Researcher: The target is a PRD domain-containing protein from Bacillales.

Target sequence: MLTEEMQERLSLLRDSSQIDKRTYDLVTSELNRLIEYEIIDLEHEQIGSFTNHLAIAAERINKQQPLESTTSEIEDVIHGNPVLYKESESVLEHCLYNEKAAGTRAEIGFVTLYLCMFTQS

Starting minibinder: NREALERLAELLREGREALEEGERSPVEESERYVRRLKELMDEVLKVEVRGLEALLKWFFTYMAIEEFVYKLWAREEAAQ

Predicted starting complex, target first:
């Protein structure tokens, strides 16, 4: 289901210890879900970038070191895209194994930008 | 917005320079280059942006730096 590129990127992040196995498994599962429900576009030139970002963000959040600050323009994107923001929140929640970890508005907003990019193509 | 765009362009240039430094360095020094690129990503997130053009440059700058960090990790893994 994942493309060869997506799988290679996830495997490299795991093998280089940039994400642990739990993050690797959860992100793999979530990307497969996103493909199944056609939320992301496998043909998009940035599918590899999204794969990397989701994995790295999930690992950050699972280690309780999420990005903290947004900008006013990111806030505008969030306010203009409330459905995608809620979807992005769920995407990140599906990638968390740590009960004390939660995505911040900044982390969710960044994923929202990616999902916006996919819906425009 | 001009100041934010100039800062974003500088951050992208710094990311490219950091990656090129990593290409010349032995494996032990690659952790310093990865840390530097991660710091640049954190700096991008602090840049205040206004308007669609500035937002898009911010987003693409962050993606480019993140891709450079991934490529550095790929080079380190291949050297192992």
């Amino acid at each position: 289901m994942l493309t060869e590129e997506m799988q290679e990127r996830l495997s490299l992040l795991r093998d280089s210890s940039q994400i642990d196995k739990r993050t690797y498994d959860l992100v793999t599962s979530e990307l497969n879900r996103l493909i199944e429900y056609e939320i992301i576009d496998l043909e998009h030139e940035q599918i590899g970038s999204f794969t990397n970002h989701l994995a790295i963000a999930a690992e950050r959040i699972n280690k309780q070191q999420p990005l903290e600050s947004t900008t006013s323009e990111i806030e505008d994107v969030i306010h203009g895209n409330p459905v995608l923001y809620k979807e992005s929140e769920s995407v990140l929640e599906h990638c968390l194994y740590n009960e004390k970890a939660a995505g911040t508005r900044a982390e969710i907003g960044f994923v929202t930008l990616y999902l916006c990019m996919f819906t425009q193509s | 917005n001009r100041e934010a765009l100039e800062r974003l362009a500088e951050l992208l240039r710094e990311g490219r320079e950091a990656l090129e430094e990593g290409e010349r360095s032995p494996v032990e020094e690659s952790e310093r280059y990865v840390r530097r690129l991660k710091e640049l990503m954190d700096e991008v997130l602090k840049v205040e942006v206004r308007g669609l053009e500035a937002l898009l440059k911010w987003f693409f700058t962050y993606m480019a730096i993140e891709e450079f960090v991934y490529k550095l990790w790929a080079r380190e893994e291949a050297a192992q």

Modeller: All the structures and binding outcomes here are computed predictions, not measurements.

Researcher: The first candidate makes two replacements in the binder's helix 3, L55→A and E66→V. L55 rests against target E73 and L113, while E66 hydrogen-bonds to target H53 and touches I56. What happens?

Modeller: The pair is expected to reduce affinity greatly, and the binder can no longer be placed reliably on the target. Alanine offers less nonpolar surface and valine's side chain cannot hydrogen-bond, so either could be responsible. The starting sequence remains the working design.

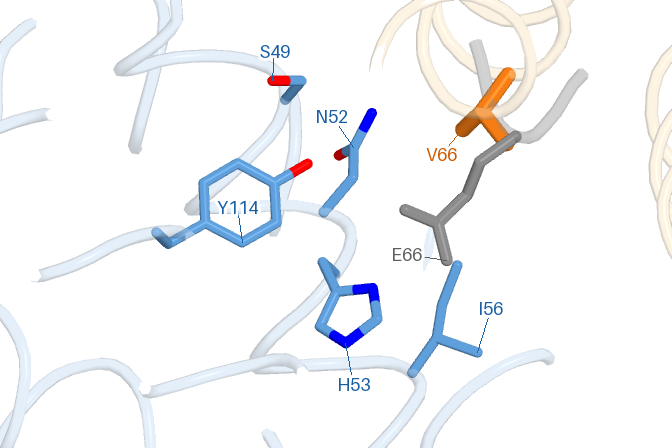
Binder E66→V near target H53 and I56, with the old side chain gray, the new one orange and target residues blue. Throughout, dashed lines are the polar contacts of just the one model drawn; the description keeps to bonds found in a majority of the models.

Researcher: What about E21→R, in binder helix 1, where the glutamate has no lasting contact with the target?

Modeller: It ranks lower, and its binding position is uncertain. Reversing the charge might disturb the binder's own electrostatics, but the contacts offer no explanation.

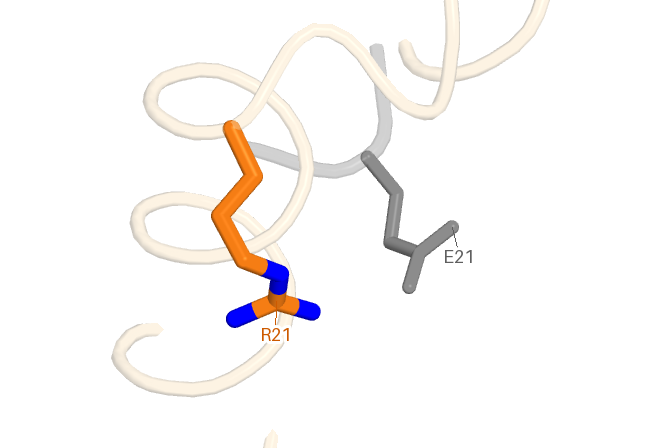
Binder E21→R, overlaid on the earlier design's pose, with no target residue close enough to draw.

Researcher: L19→F is also in helix 1, and this leucine makes no regular target contact either. How does it fare?

Modeller: It brings a large predicted gain and becomes the working design. The phenylalanine stays off the interface, but binder loop residue E48 now touches target T71 and hydrogen-bonds to S72, including its backbone. Binder E66 loses contact with target I56. The larger ring may adjust how the helices fit together and so reposition the loop.

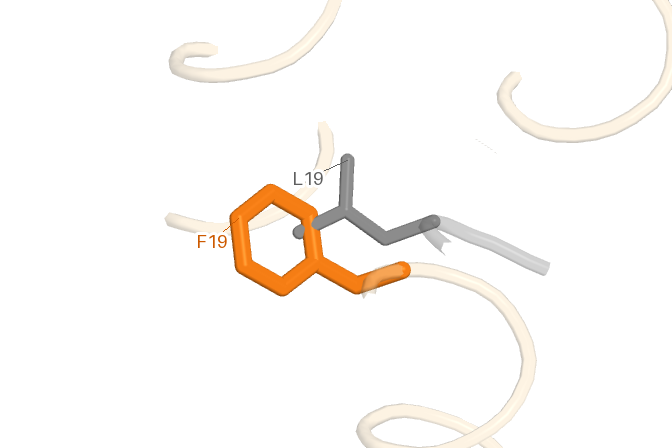
Binder L19→F, with no target residue near enough to show.

Researcher: With F19 in place, what does G51→Q do? That binder loop glycine only grazes target E73.

Modeller: The candidate is a much poorer predicted binder, with no dependable bound arrangement. Glycine allows backbone angles that other residues adopt with difficulty, and the loop may need that freedom.

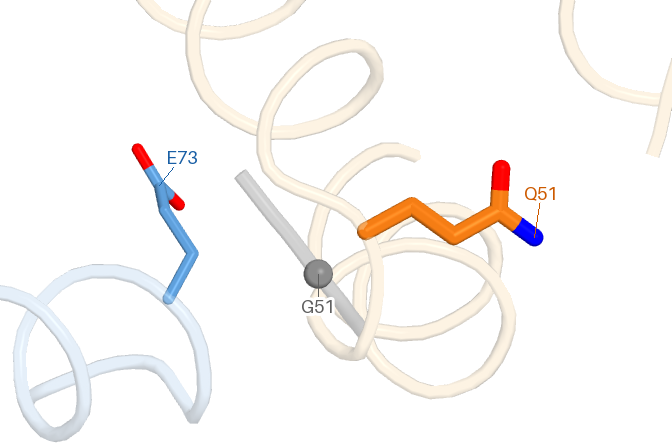
Binder G51→Q beside target E73.

Researcher: And E77→P? This glutamate, near the end of binder helix 3, lies against target L12 and D15.

Modeller: That ranks far lower. Proline makes no sustained target contact, and farther away binder E48 and W58 both lose touch with target T71, while E48 loses its bond to the target's S72 backbone. Proline lacks the amide hydrogen that helices rely on, so it may distort the helix end and shift the binder.

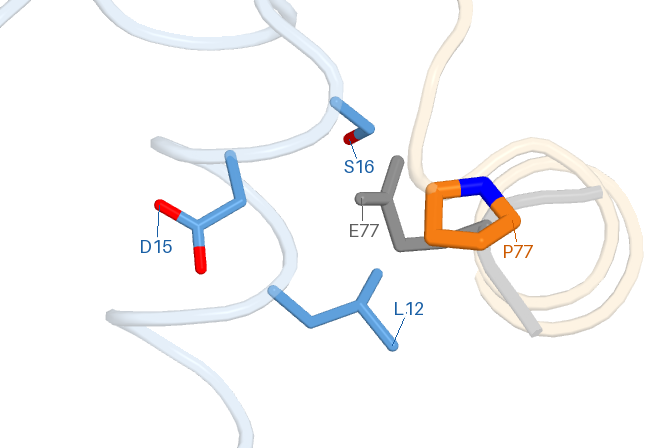
Binder E77→P with target L12, D15 and S16.

Researcher: Take W58→F with E66→L, both in helix 3. The tryptophan contacts target T71, I74, F110 and L113, and the glutamate hydrogen-bonds to target H53.

Modeller: The predicted loss is large, and no clear binding mode emerges. The smaller ring could cover less surface, and leucine cannot keep the hydrogen bond. This candidate alone cannot separate the two effects.

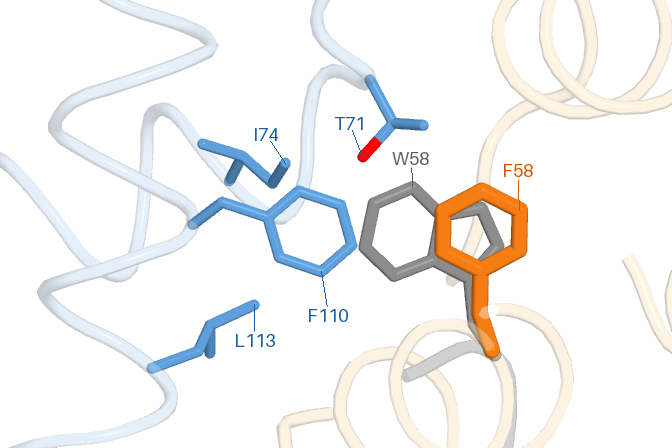
Binder W58→F, overlaid on the earlier design's pose, among target T71, I74, F110 and L113.

Researcher: Binder M63, in helix 3, sits against target Q46 and Y114. What comes of M63→K?

Modeller: It is expected to reduce affinity. Lysine hydrogen-bonds to target Q46 and still touches Y114. Binder L56 and F59 reach target M117, and binder E66 regains target I56, though binder W58 leaves target T71. Partly burying a positive charge may cost more than the added contacts return.

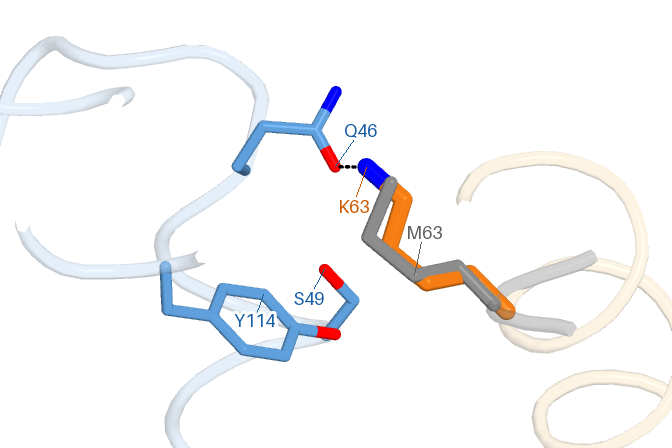
Binder M63→K with target Q46, S49 and Y114.

Researcher: How about Y70→R? This helix 3 tyrosine nestles among target R9, L12, L13 and N52.

Modeller: It ranks far below the working design, and its placement is unreliable. Arginine would remove an aromatic ring from beside two leucines and bring a positive charge toward target R9, both probably unfavorable.

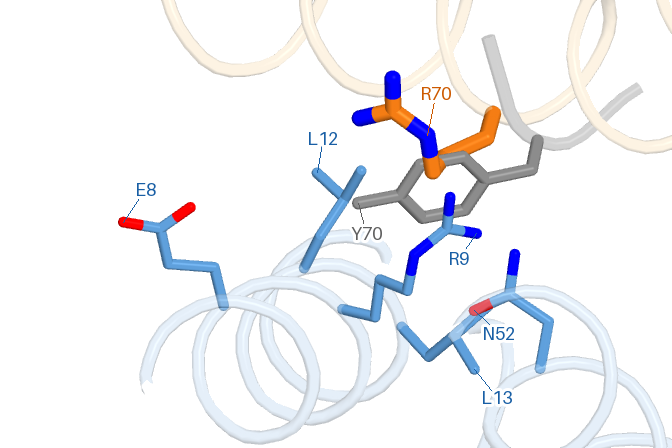
Binder Y70→R among target R9, L12, L13 and N52.

Researcher: Another candidate combines E48→V and E66→Y. Binder E48, in the loop, touches target T71 and hydrogen-bonds to S72, while binder E66 bonds to target H53.

Modeller: Together they give a large predicted loss, without a trustworthy complex. Valine gives up the loop's side-chain hydrogen bonds, and tyrosine may be too bulky to stand in for glutamate. Either or both could matter.

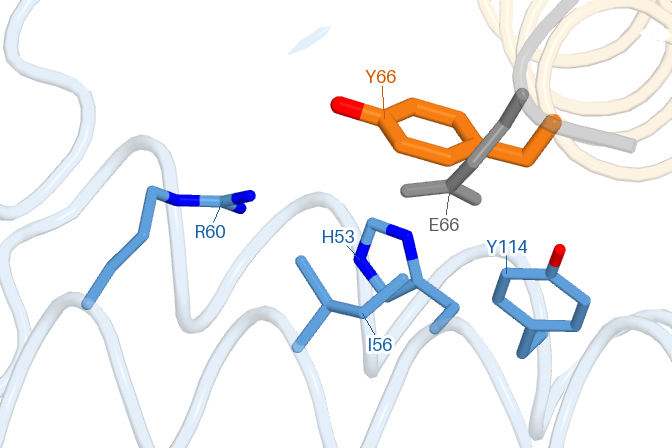
Binder E66→Y, overlaid on the earlier design's pose, near target H53, I56, R60 and Y114.

Researcher: What does E39→R do? The glutamate is in binder helix 2 and has no persistent target partner.

Modeller: Affinity is expected to fall sharply. Arginine finds no partner either, yet binder E48 loses its contacts with target T71 and S72. The charge reversal may act indirectly on the loop, though the contacts do not show how.

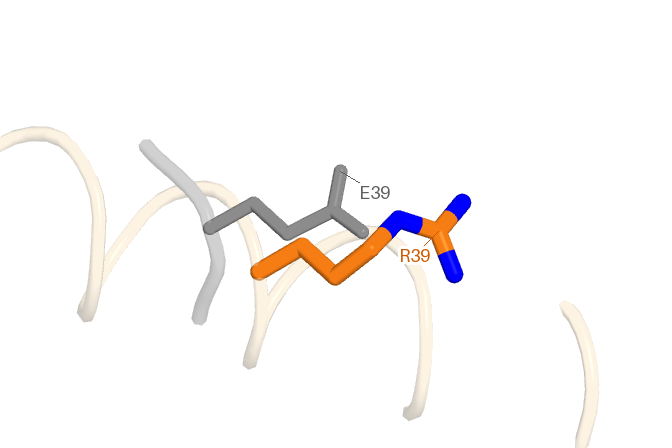
Binder E39→R, with no target residue within drawing range.

Researcher: Back at binder Y70, with its target neighbors R9, L12, L13 and N52, what about Y70→H?

Modeller: This is a far poorer predicted binder, with no well-defined docking. Histidine is aromatic but smaller and more polar. Taken with the arginine result, that suggests this patch favors tyrosine's broad, uncharged ring.

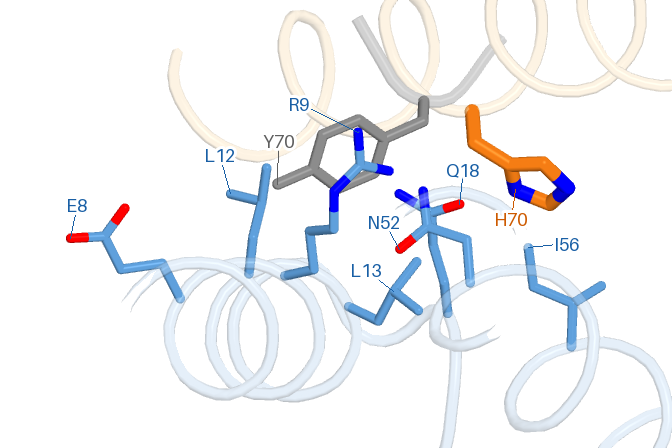
Binder Y70→H with target residues including R9, L12, L13 and N52.

Researcher: Consider E48→Q with E66→R. These binder glutamates hydrogen-bond to target S72 and H53, respectively.

Modeller: The candidate ranks much lower, and where it would sit is unclear. Glutamine can still hydrogen-bond but has no charge, while arginine is longer and positive. Polarity alone seems insufficient in at least one of these positions.

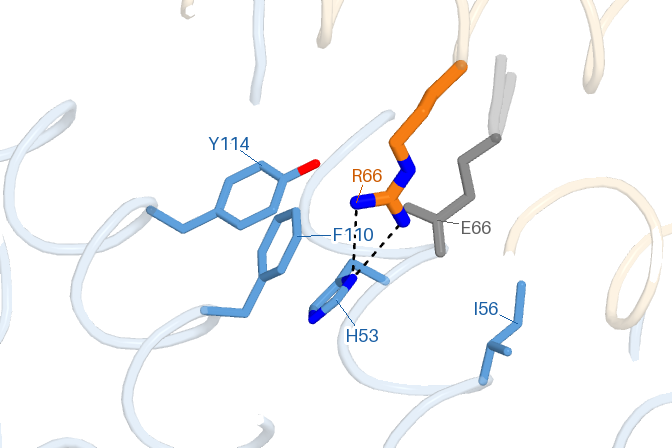
Binder E66→R near target H53, I56, F110 and Y114.

Researcher: What of G15→A with M63→Q? Binder G15, in helix 1, has no stable target contact, and binder M63 touches target Q46 and Y114.

Modeller: The pair is expected to enhance affinity, and both join F19 in the working design. A15 stays off the interface, while Q63 hydrogen-bonds to target Q46 and Y114 and touches S49. Binder V49 shifts from target E73 to T71, and binder F59 and E66 add target M117 and I56, respectively. A neutral amide may suit this polar patch without lysine's charge, and alanine may steady helix 1, but neither can be credited alone.

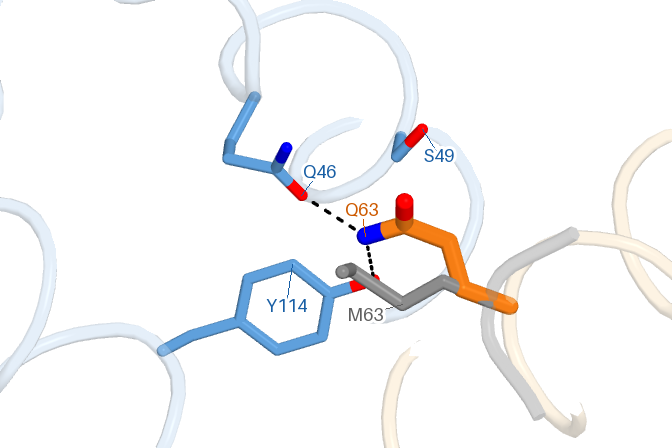
Binder M63→Q with target Q46, S49 and Y114.

Researcher: Binder F59, in helix 3, now lies against target F110, L113, Y114 and M117. How does F59→R compare?

Modeller: It is a large predicted loss. Arginine keeps target L113 and M117 but neither aromatic partner. Binder V49 and W58 gain hydrogen bonds to target E73, while binder L45 and E48 lose target L67 and T71, respectively. A charged group probably fits this hydrophobic patch poorly.

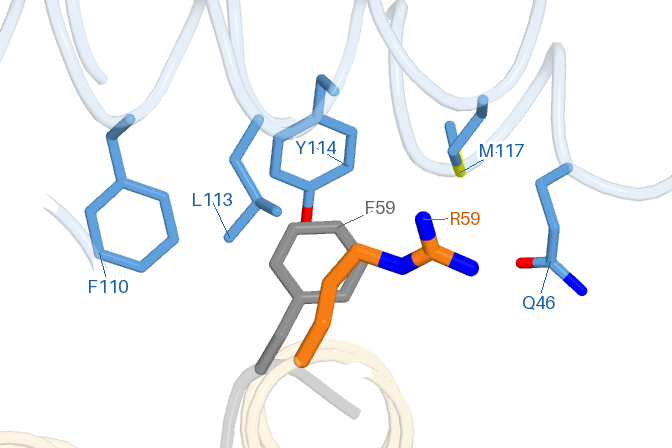
Binder F59→R facing target F110, L113, Y114 and M117.

Researcher: And F59→W, starting from the same phenylalanine contacts?

Modeller: It ranks lower, though less severely. Tryptophan keeps those partners, and binder L56 and Q63 gain close contact with target M117 and Y114, respectively. However, binder E48 and V49 lose their hydrogen bonds to target T71. The extra bulk may nudge the binder enough to loosen the loop.

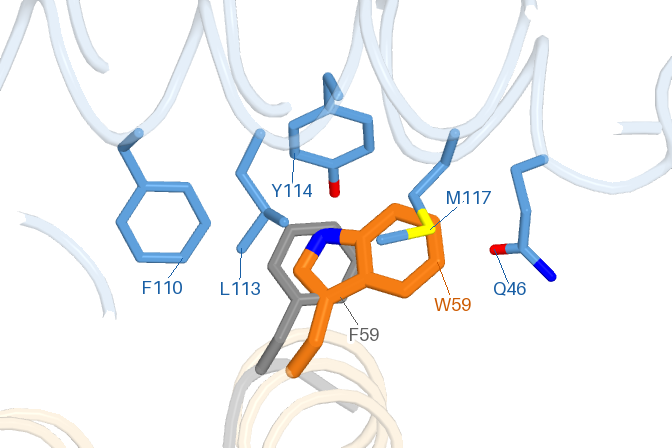
Binder F59→W facing target F110, L113, Y114 and M117.

Researcher: What happens with Q63→H and E66→I in helix 3? The glutamine hydrogen-bonds to target Q46 and Y114, and the glutamate bonds to target H53 and touches I56.

Modeller: They are expected to reduce affinity substantially, leaving no convincing bound structure. Histidine may not reproduce the amide's geometry, and isoleucine's side chain cannot hydrogen-bond. Their separate contributions are unknown.

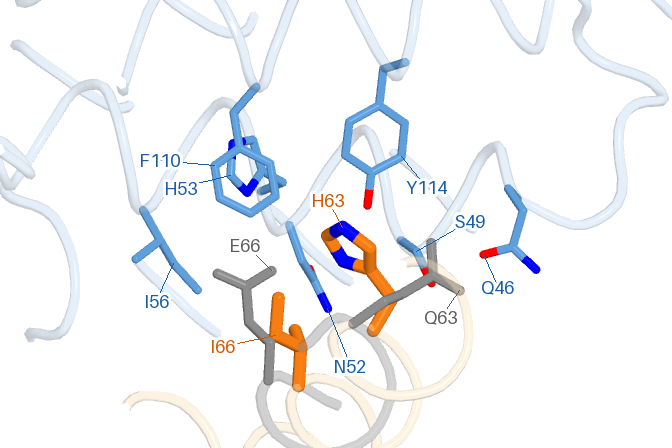
Binder Q63→H and E66→I with target residues including Q46, H53, I56 and Y114.

Researcher: Binder E67, also in helix 3, forms a salt bridge with target R9. What does E67→Q do?

Modeller: It ranks far lower. Glutamine hydrogen-bonds to target R9 and N52 and touches S49, but the salt bridge is gone. Binder Q63 gains a bond to target S49, binder V49 returns to target E73, and the loop's hydrogen bonds to target T71 disappear. Since the side chains are similar in size, the missing charge is the likely cause.

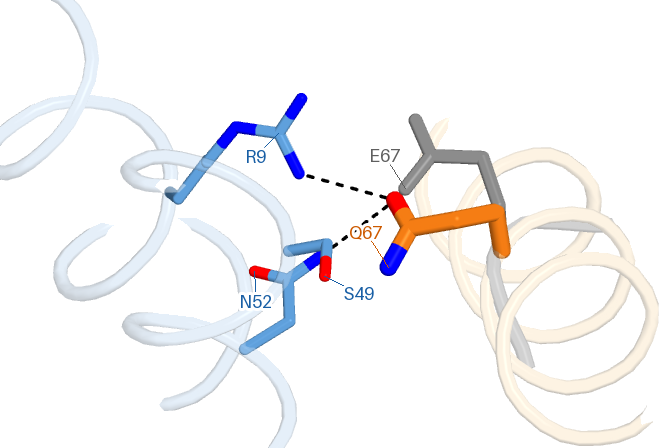
Binder E67→Q with target R9, S49 and N52.

Researcher: What about W58→F by itself? In the working design, this tryptophan touches target T70, T71, I74 and F110.

Modeller: Predicted affinity is about unchanged, and the working design keeps tryptophan. Phenylalanine retains target T71 and F110, which apparently suffices. That points to E66→L as the likelier cause of the earlier paired loss, although the surrounding sequence has since changed.

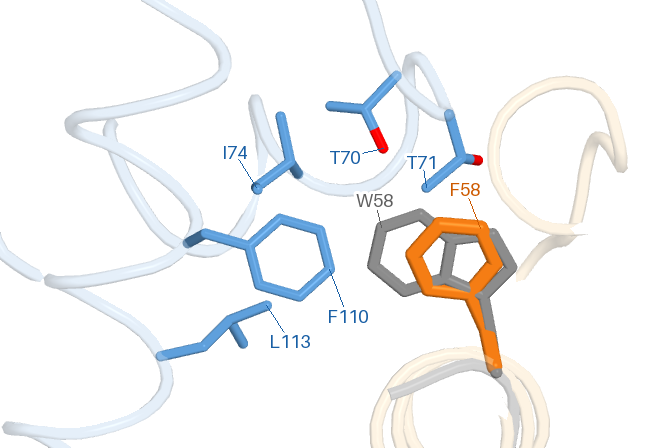
Binder W58→F among target T70, T71, I74, F110 and L113.

Researcher: Which design ranks highest overall?

Modeller: The one carrying G15→A, L19→F and M63→Q. It is a far better predicted binder than the start, and its interface is modelled with confidence.

Final sequence: NREALERLAELLREAREAFEEGERSPVEESERYVRRLKELMDEVLKVEVRGLEALLKWFFTYQAIEEFVYKLWAREEAAQ

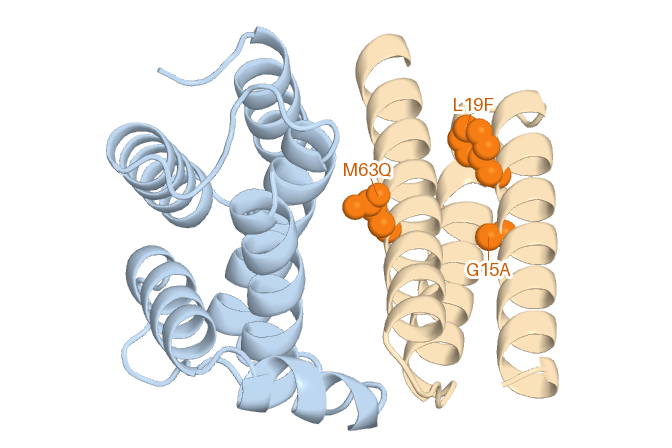
The whole final complex, with the target pale blue, the binder pale orange and the side chains changed by G15→A, L19→F and M63→Q as orange spheres.

Researcher: So what does this target want from a binder?

Modeller: The predictions favor an interface carried by helix 3, with aromatic rings on nonpolar patches. Binder F59 suits target F110, L113, Y114 and M117, and binder Y70 suits the area around target L12 and L13. Binder position 58 accepts tryptophan or phenylalanine. Binder Y62 and W73 also make contacts, but their preferences are untested.

Among the polar positions, they favor a negative charge at binder 67 facing target R9, probably glutamate at 66 facing target H53, and probably a neutral amide at 63 facing target Q46 and Y114. Those last two preferences rest largely on paired replacements. They also favor keeping glycine at binder 51 and holding the loop around binder E48 against target T71 and S72, which binder F19 appears to help from a distance.

The replacements to avoid, on these predictions, are positive charges at binder 59, 63 or 70, extra bulk at 59, histidine at 70, proline at 77, and glutamate-to-arginine reversals at 21 or 39, even though those two lie off the interface.